Researcher: The target is the RNA-binding protein KhpA from Borreliella burgdorferi: MKEYGNEIELIEFIVKSLVDKEDEVKLNVIEGEKSTILELRVSQSDVGKIIGRRGRIARAIRTLLGACAAKTNRRVQLEILD

The starting binder is an antibody Fv: VH: QVQLQESGPGLVKPSETLSLTCTVSGFSVSNYALHWVRQAPGKGLEWLGVIYSDEYTEYNTPFTSRLTISVDTSKNQFSLKLSSVTAADTAVYYCARSASEYFGHWGQGTLVTVSS VL: EIVLTQSPDFQSVTPKEKVTITCRASQSVDDNLHWYQQKPDQSPKLLIKHAFILNSGIPSRFSGSGSGTDFTLTINSLEAEDAATYYCQQTESLPYTFGQGTKLEIK

In silico complex, binder last:
């Protein structure tokens, strides 16, 4: 479906801009009945860059995803796998 | 395999400094947020503070004048120093790791008793 | 600081029953509410992250719901090994805080 395809592209663009090891960025989509979970993996050495102090970077990314999901009437949650 | 293990003296005298070390394996201390949490006997969990991957620290308000969290990257360890302890500081002390702010990996905990 | 109040403090339950534990936050924590299980003499174990996401390796009888200020942990069919103390934790703002805990015992 193109709707979560746009969200995947958004996450990949942002994350690849923040990390050192772009080729280790992986997204997996888990479709639920009422929501979609985007599972993000990055290199272990890049995890801190995606999270940020007090989680500020991860939260900014989740805020943008929430705005995109509202546009598509879908709840989308980002899970950063550590 | 991700592991965290607390170590340090189990008995500390009042007014002295409580000093603990968390030794980790399966990851580098420089890549994650690292926390200390304590639990007084029979009580709930209390978050003490965090050190981030850039070594910036945040401490829970009651501890800002007494607590220091630091990291030793060469030994893959991080530590806690709590000065001027009293009996109220008797607790099991846990180290923990976070990425997405929740604590997915915990040490086994170490009991520290503050007593004359 | 955000206070988390759990209910009940203690519950004695029969195996295979549905168990519900609540956590109320003094202000909104959005989805930044997590659940832990702690058995005697053990460290806490993460069960539910971000209000509703089951942590890897946790049995599907556990589930979480809620957002904002009112959250629920549900054990759909209680097993004997679920006897433990359960804590909610918020990470919306510093300092991070935990609820006071809910102790479940088996009848």
């Amino acid at each position: 479906m193109k709707e979560y395809g746009n969200e995947i592209e958004l996450i990949e663009f942002i994350v690849k801009s923040l990390v050192d090891k772009e080729d280790e960025v992986k997204l997996n989509v888990i479709e639920g009945e009422k929501s979609t979970i985007l599972e993000l993996r990055v290199s272990q050495s890049d995890v801190g860059k995606i999270i940020g102090r007090r989680g500020r970077i991860a939260r900014a990314i989740r805020t943008l995803l929430g705005a995109c999901a509202a546009k598509t009437n879908r709840r989308v949650q980002l899970e950063i796998l550590d | 395999q991700v592991q965290l293990q607390e170590s340090g003296p189990g008995l500390v005298k009042p007014s002295e400094t409580l000093s603990l070390t968390c030794t980790v394996s399966g990851f580098s201390v420089s890549n994650y947020a690292l926390h200390w949490v304590r639990q007084a006997p029979g009580k709930g969990l209390e978050w003490l503070g965090v050190i981030y991957s850039d070594e910036y620290t945040e401490y829970n308000t009651p501890f800002t004048s007494r607590l220091t969290i630091s990291v030793d990257t060469s030994k893959n360890q991080f530590s806690l120093k709590l000065s001027s302890v009293t009996a109220a500081d008797t607790a099991v002390y846990y180290c923990a790791r976070s990425a997405s702010e929740y604590f997915g990996h915990w040490g086994q905990g170490t009991l520290v008793t503050v007593s004359s | 600081e955000i206070v988390l109040t759990q209910s009940p403090d203690f519950q004695s339950v029969t195996p295979k029953e549905k168990v519900t534990i609540t956590c109320r936050a003094s202000q909104s924590v959005d989805d930044n509410l997590h659940w832990y299980q702690q058995k005697p003499d053990q460290s806490p174990k993460l069960l539910i992250k971000h209000a509703f996401i089951l942590n890897s390796g946790i049995p599907s009888r556990f589930s979480g719901s809620g957002s904002g200020t009112d959250f629920t942990l549900t054990i759909n069919s209680l097993e004997a090994e679920d006897a433990a103390t359960y804590y909610c934790q918020q990470t919306e703002s510093l300092p991070y805080t935990f609820g006071q805990g809910t102790k479940l015992e088996i009848k």

How does it sit, numbering its heavy chain (HC) and light chain (LC) sequentially?

Modeller: All structures and binding effects here are predicted, not measured. HC loops meet target Gln44, the Arg53–Arg54 loop, helix residue Arg59, and Asp82. The LC covers target strand residues Ile37, Arg75 and Gln77, and both chains reach target Glu79.

Researcher: Does glutamate in place of LC Tyr96, in CDR-L3, give better affinity?

Modeller: No, predicted affinity is poorer, so the start remains the working design. Neither residue steadily touches the target, suggesting an indirect effect: HC Tyr32 and Tyr52 lose hydrogen bonds to it, although HC Asn31 gains others.

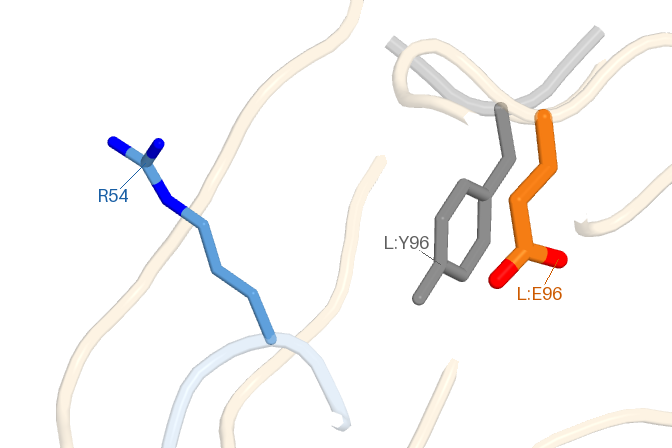
Glutamate in place of LC Tyr96 with target Arg54, showing the old side chain gray, the new orange and the target blue. Throughout, dashed lines are the polar contacts of just the one model drawn; a bond that most other predictions lack is treated as absent in the text.

Researcher: True or false: phenylalanine in place of HC Ala33, with tryptophan in place of LC Phe52, weakens binding.

Modeller: False, predicted binding strengthens, and this candidate becomes the working design. In CDR-H1, phenylalanine reaches target Gly48, Ile51 and Gly52, where alanine has no lasting contact. In CDR-L2, the larger ring keeps target Arg75 and Gln77 and adds Ser35 and Ile37. Broader packing probably helps, but neither mutation can take sole credit.

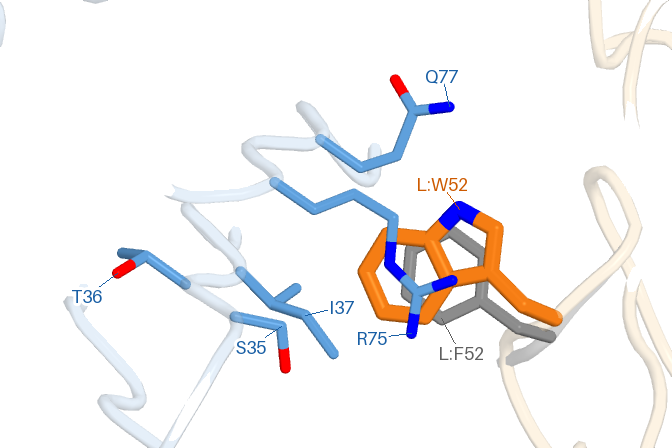
Tryptophan in place of LC Phe52, with target Ser35, Ile37, Arg75 and Gln77.

Researcher: Would it bind better or worse with asparagine in place of HC Ser53, in CDR-H2?

Modeller: Neither, it is predicted to be similar, so serine stays. Serine grazes target Gly48, and asparagine merely brushes Gly48 and Lys49.

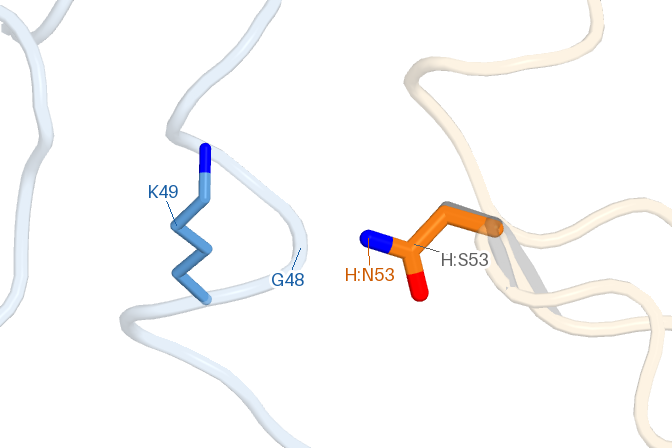
Asparagine in place of HC Ser53, with target Gly48 and Lys49.

Researcher: Does affinity improve with tyrosine in place of HC Asn31 and alanine in place of HC Phe33, both in CDR-H1?

Modeller: No, modelled affinity is about equal, and neither is kept. Tyrosine retains contact with target Gln44 and Ser45 and adds a backbone hydrogen bond to Gly48, while alanine gives up phenylalanine's packing. Either these offset each other or both matter little.

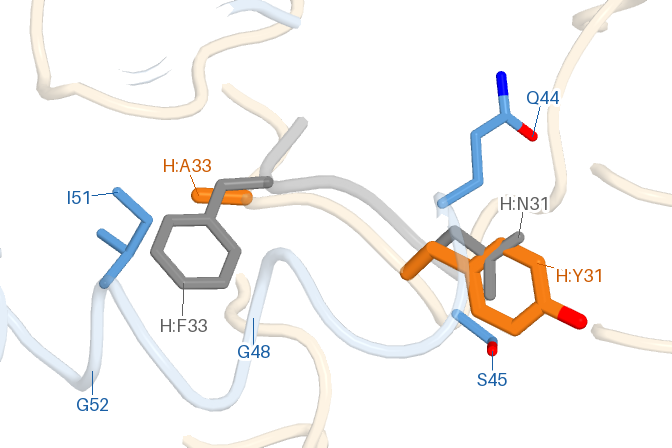
Tyrosine and alanine in place of HC Asn31 and Phe33, with target Gln44, Gly48 and Ile51.

Researcher: True or false: lysines in place of HC Arg97 and LC Ile53 weaken binding.

Modeller: True, it is predicted to weaken, so both are dropped. The CDR-H3 lysine keeps arginine's salt bridge to target Asp82 but not its packing. The CDR-L2 lysine gains a bridge to target Glu39 but leaves Gln77. Lost packing may outweigh the new charge pair.

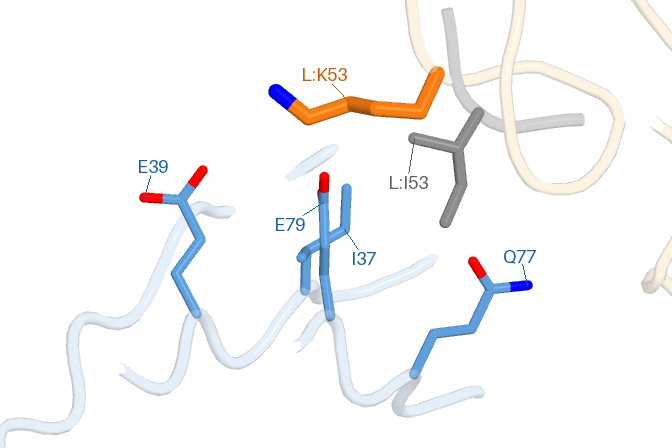
Lysine in place of LC Ile53, with target Ile37, Glu39, Gln77 and Glu79.

Researcher: Would it bind better or worse with serine in place of LC His50, in CDR-L2?

Modeller: Slightly better by prediction, and serine joins the working design. Histidine rests against target Gln77, which serine only skims. However, target Arg75 gains a salt bridge with LC Asp31 and a hydrogen bond to the LC Gly66 backbone. A smaller residue may let its neighbours settle.

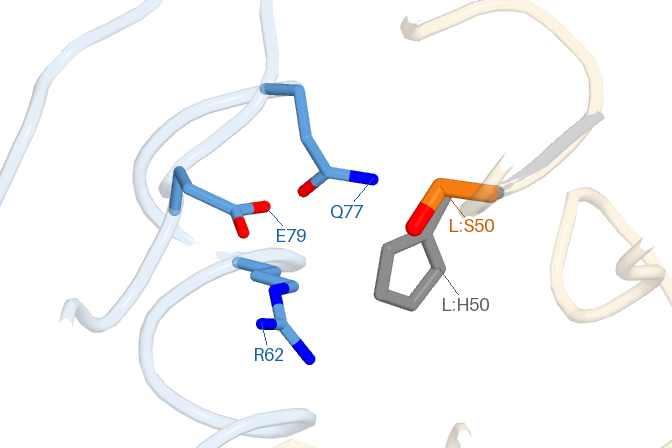
Serine in place of LC His50, with target Arg62, Gln77 and Glu79.

Researcher: Does affinity improve with asparagine in place of HC Ser53, valine in place of HC Ser100 and serine in place of LC Leu94?

Modeller: Yes, computed affinity is slightly better, and all three carry forward. The pose shifts, and asparagine now hydrogen-bonds to the target backbone at Gly52 and Arg54. In CDR-H3, valine trades a hydrogen bond to target Arg62 for packing against Arg59. In CDR-L3, serine loses leucine's contact with target Arg54. Since asparagine alone changes little, its new bonds probably depend on the shift.

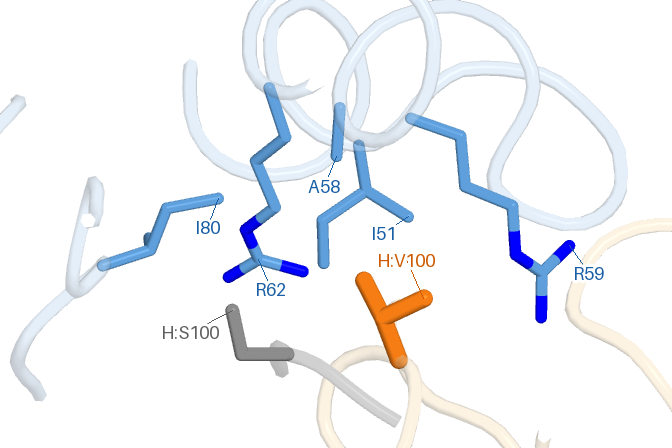
Valine in place of HC Ser100, with target Ile51, Arg59 and Arg62.

Researcher: True or false: aspartate in place of HC Glu101, with glutamate in place of LC Asp31, weakens binding.

Modeller: False, predicted binding is slightly stronger, and both enter the working design. The shorter CDR-H3 acid switches its salt bridge from target Arg59 to Arg62, while the longer CDR-L1 acid keeps target Arg75. Charge is unchanged, so reach may be what counts.

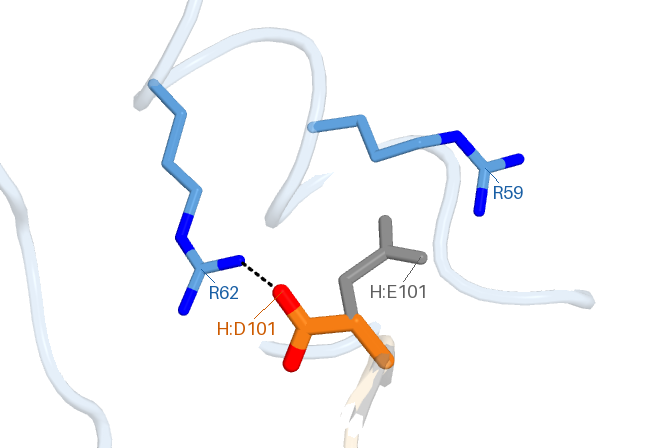
Aspartate in place of HC Glu101, with target Arg59 and Arg62.

Researcher: Would it bind better or worse with leucine in place of HC Tyr32 and serine in place of HC Tyr56?

Modeller: Slightly worse, as modelled, so both tyrosines stay. In CDR-H1, Tyr32 lies against target Val47 and Ile51 and hydrogen-bonds to Asp82; leucine, lacking ring and hydroxyl, hardly reaches them. In CDR-H2, serine replaces packing against target Arg54 with a hydrogen bond. Either ring's loss could be responsible.

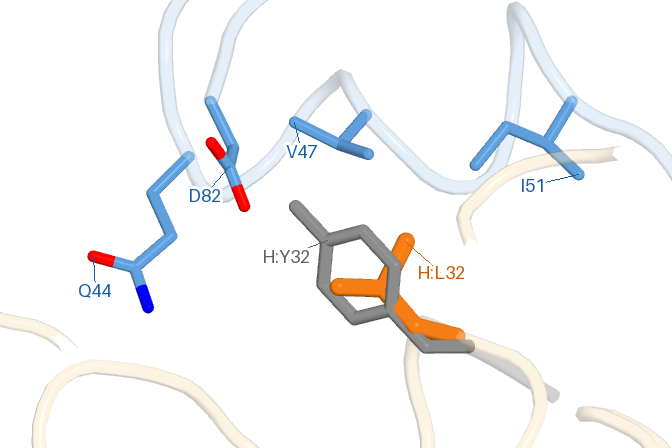
Leucine in place of HC Tyr32, with target Val47, Ile51 and Asp82.

Researcher: Does glutamate in place of HC Tyr56 give better affinity?

Modeller: No, predicted affinity is poorer, and tyrosine stays. Glutamate loses the ring's contact with target Arg54 and finds no steady partner. That arginine's salt bridge moves from HC Asp54 to HC Glu58. This already acidic loop may need a packing surface more than another charge.

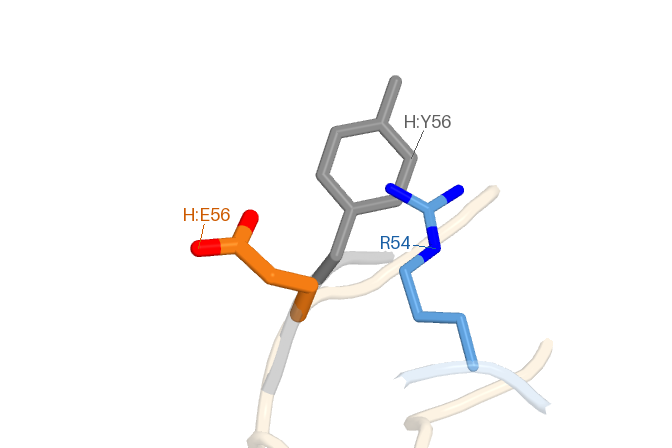
Glutamate in place of HC Tyr56, with target Arg54.

Researcher: True or false: glutamates in place of HC Asn53 and Asp101, with lysine in place of HC Tyr102, weaken binding.

Modeller: True, predicted binding is far weaker, and the candidate is dropped. HC Glu53 keeps the bond to target Arg54 and meets Arg53, but loses Gly52, perhaps because a carboxylate cannot donate hydrogen bonds. HC Glu101 still pairs with target Arg62. In CDR-H3, lysine swaps tyrosine's packing and hydrogen bond with target Glu79 for a salt bridge. The individual costs cannot be separated.

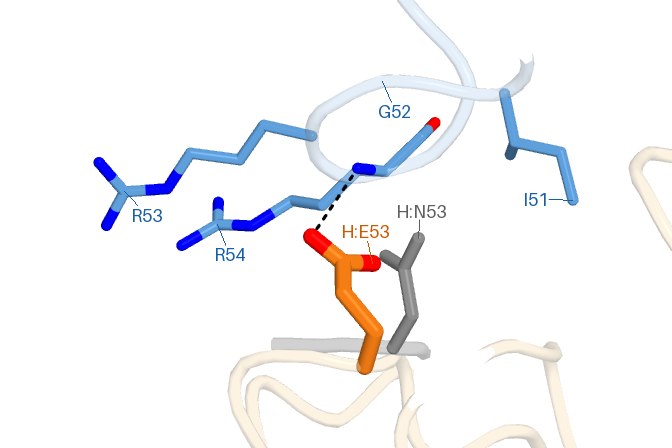
Glutamate in place of HC Asn53, with target Gly52, Arg53 and Arg54.

Researcher: Would it bind better or worse with histidine in place of HC Phe33?

Modeller: Neither, similar binding is expected, so phenylalanine stays. Histidine keeps target Arg54 but loses Ile51 and Gly55. HC Ala99 picks up that isoleucine, possibly compensating.

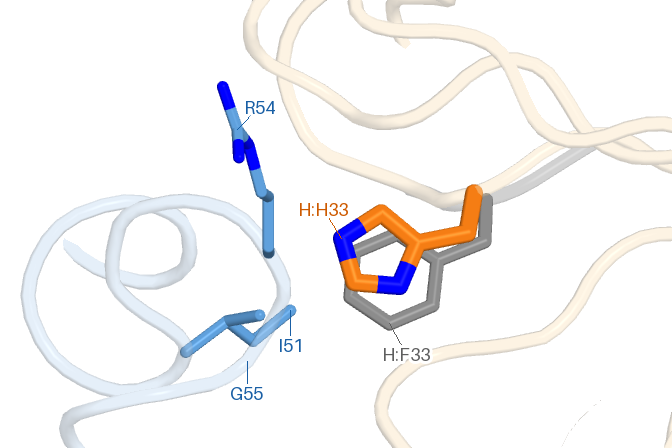
Histidine in place of HC Phe33, with target Ile51, Arg54 and Gly55.

Researcher: Does affinity improve with tyrosine in place of HC Ala99 and aspartate in place of HC Val100, both in CDR-H3?

Modeller: No, computed affinity is poorer, and neither is kept. Where alanine grazes target Ile51, tyrosine engages Ile51, Ala58, Arg62 and Ile80. Aspartate exchanges valine's packing against target Arg62 for salt bridges to Arg59 and Arg62. But HC Tyr102 loses target Glu79 and HC Phe33 loses target Ile51, so the new contacts may displace more valuable ones.

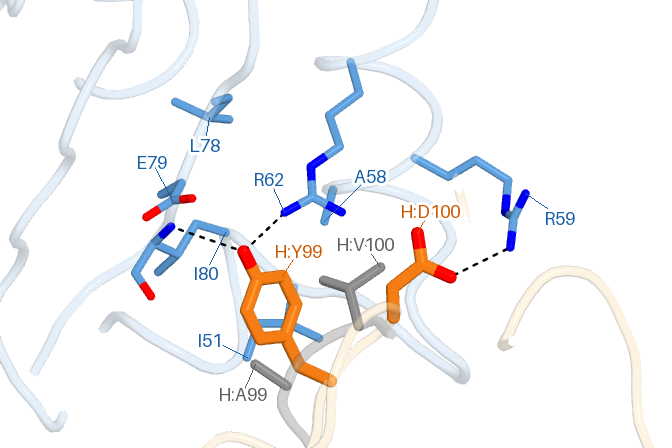
Tyrosine and aspartate in place of HC Ala99 and Val100, with target Ile51, Arg59, Arg62 and Ile80.

Researcher: True or false: glutamine in place of HC Phe33, isoleucine in place of LC Lys49 and tryptophan in place of LC Ile53 weaken binding.

Modeller: True, predicted binding weakens, so the working design stands. Glutamine keeps only target Arg54 of phenylalanine's partners. Isoleucine loses the framework lysine's salt bridge to target Glu79, which HC Tyr102 also releases. Tryptophan retains target Ile37 and Gln77 and adds Glu79, but packing may be a poor substitute for that acid's polar partners.

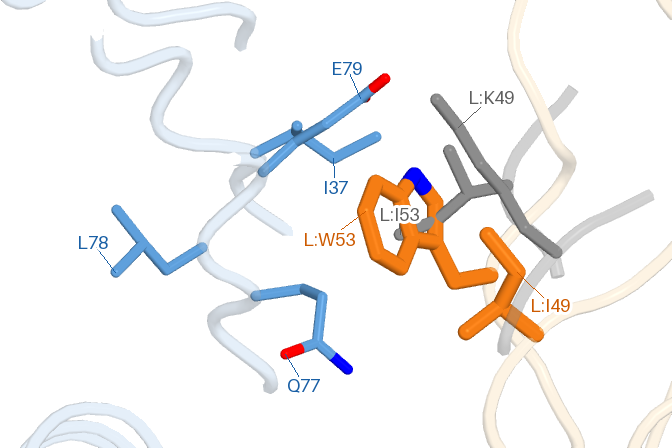
Tryptophan and isoleucine in place of LC Ile53 and Lys49, with target Ile37, Gln77 and Glu79.

Researcher: Which design is best overall?

Modeller: The one carrying HC Phe33, Asn53, Val100 and Asp101 with LC Glu31, Ser50, Trp52 and Ser94. It is predicted to bind far better than the start, with a confidently modelled interface.

Its sequence is: VH: QVQLQESGPGLVKPSETLSLTCTVSGFSVSNYFLHWVRQAPGKGLEWLGVIYNDEYTEYNTPFTSRLTISVDTSKNQFSLKLSSVTAADTAVYYCARSAVDYFGHWGQGTLVTVSS VL: EIVLTQSPDFQSVTPKEKVTITCRASQSVDENLHWYQQKPDQSPKLLIKSAWILNSGIPSRFSGSGSGTDFTLTINSLEAEDAATYYCQQTESSPYTFGQGTKLEIK

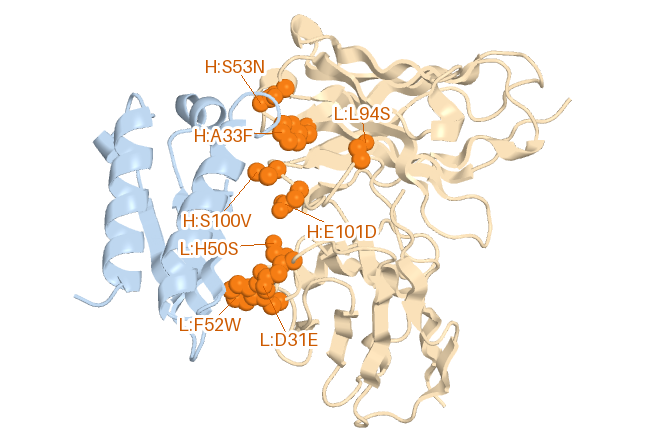
The final complex, with the target pale blue, the binder pale orange and mutated side chains as orange spheres.

Researcher: What does this target want from a binder?

Modeller: The predictions favor aromatic packing: HC Tyr32 against target Val47 and Ile51, HC Tyr52 and Tyr56 against target Arg54, and LC Trp52, beside Ile53, across the target's strands. HC position 33 is more tolerant. They also favor a small serine at LC 50 and, in the shifted pose, a neutral amide at HC 53 facing the target's loop backbone.

Favored charge pairs join HC Asp54, HC Asp101 and LC Glu31 to target Arg54, Arg62 and Arg75 respectively, and HC Arg97 to target Asp82. Target Glu79 appears to want both HC Tyr102 and LC Lys49: every candidate disturbing that arrangement is predicted to bind worse, though each carries several mutations. The predictions argue against glutamate at HC 56 or LC 96, and against giving up established packing for extra salt bridges.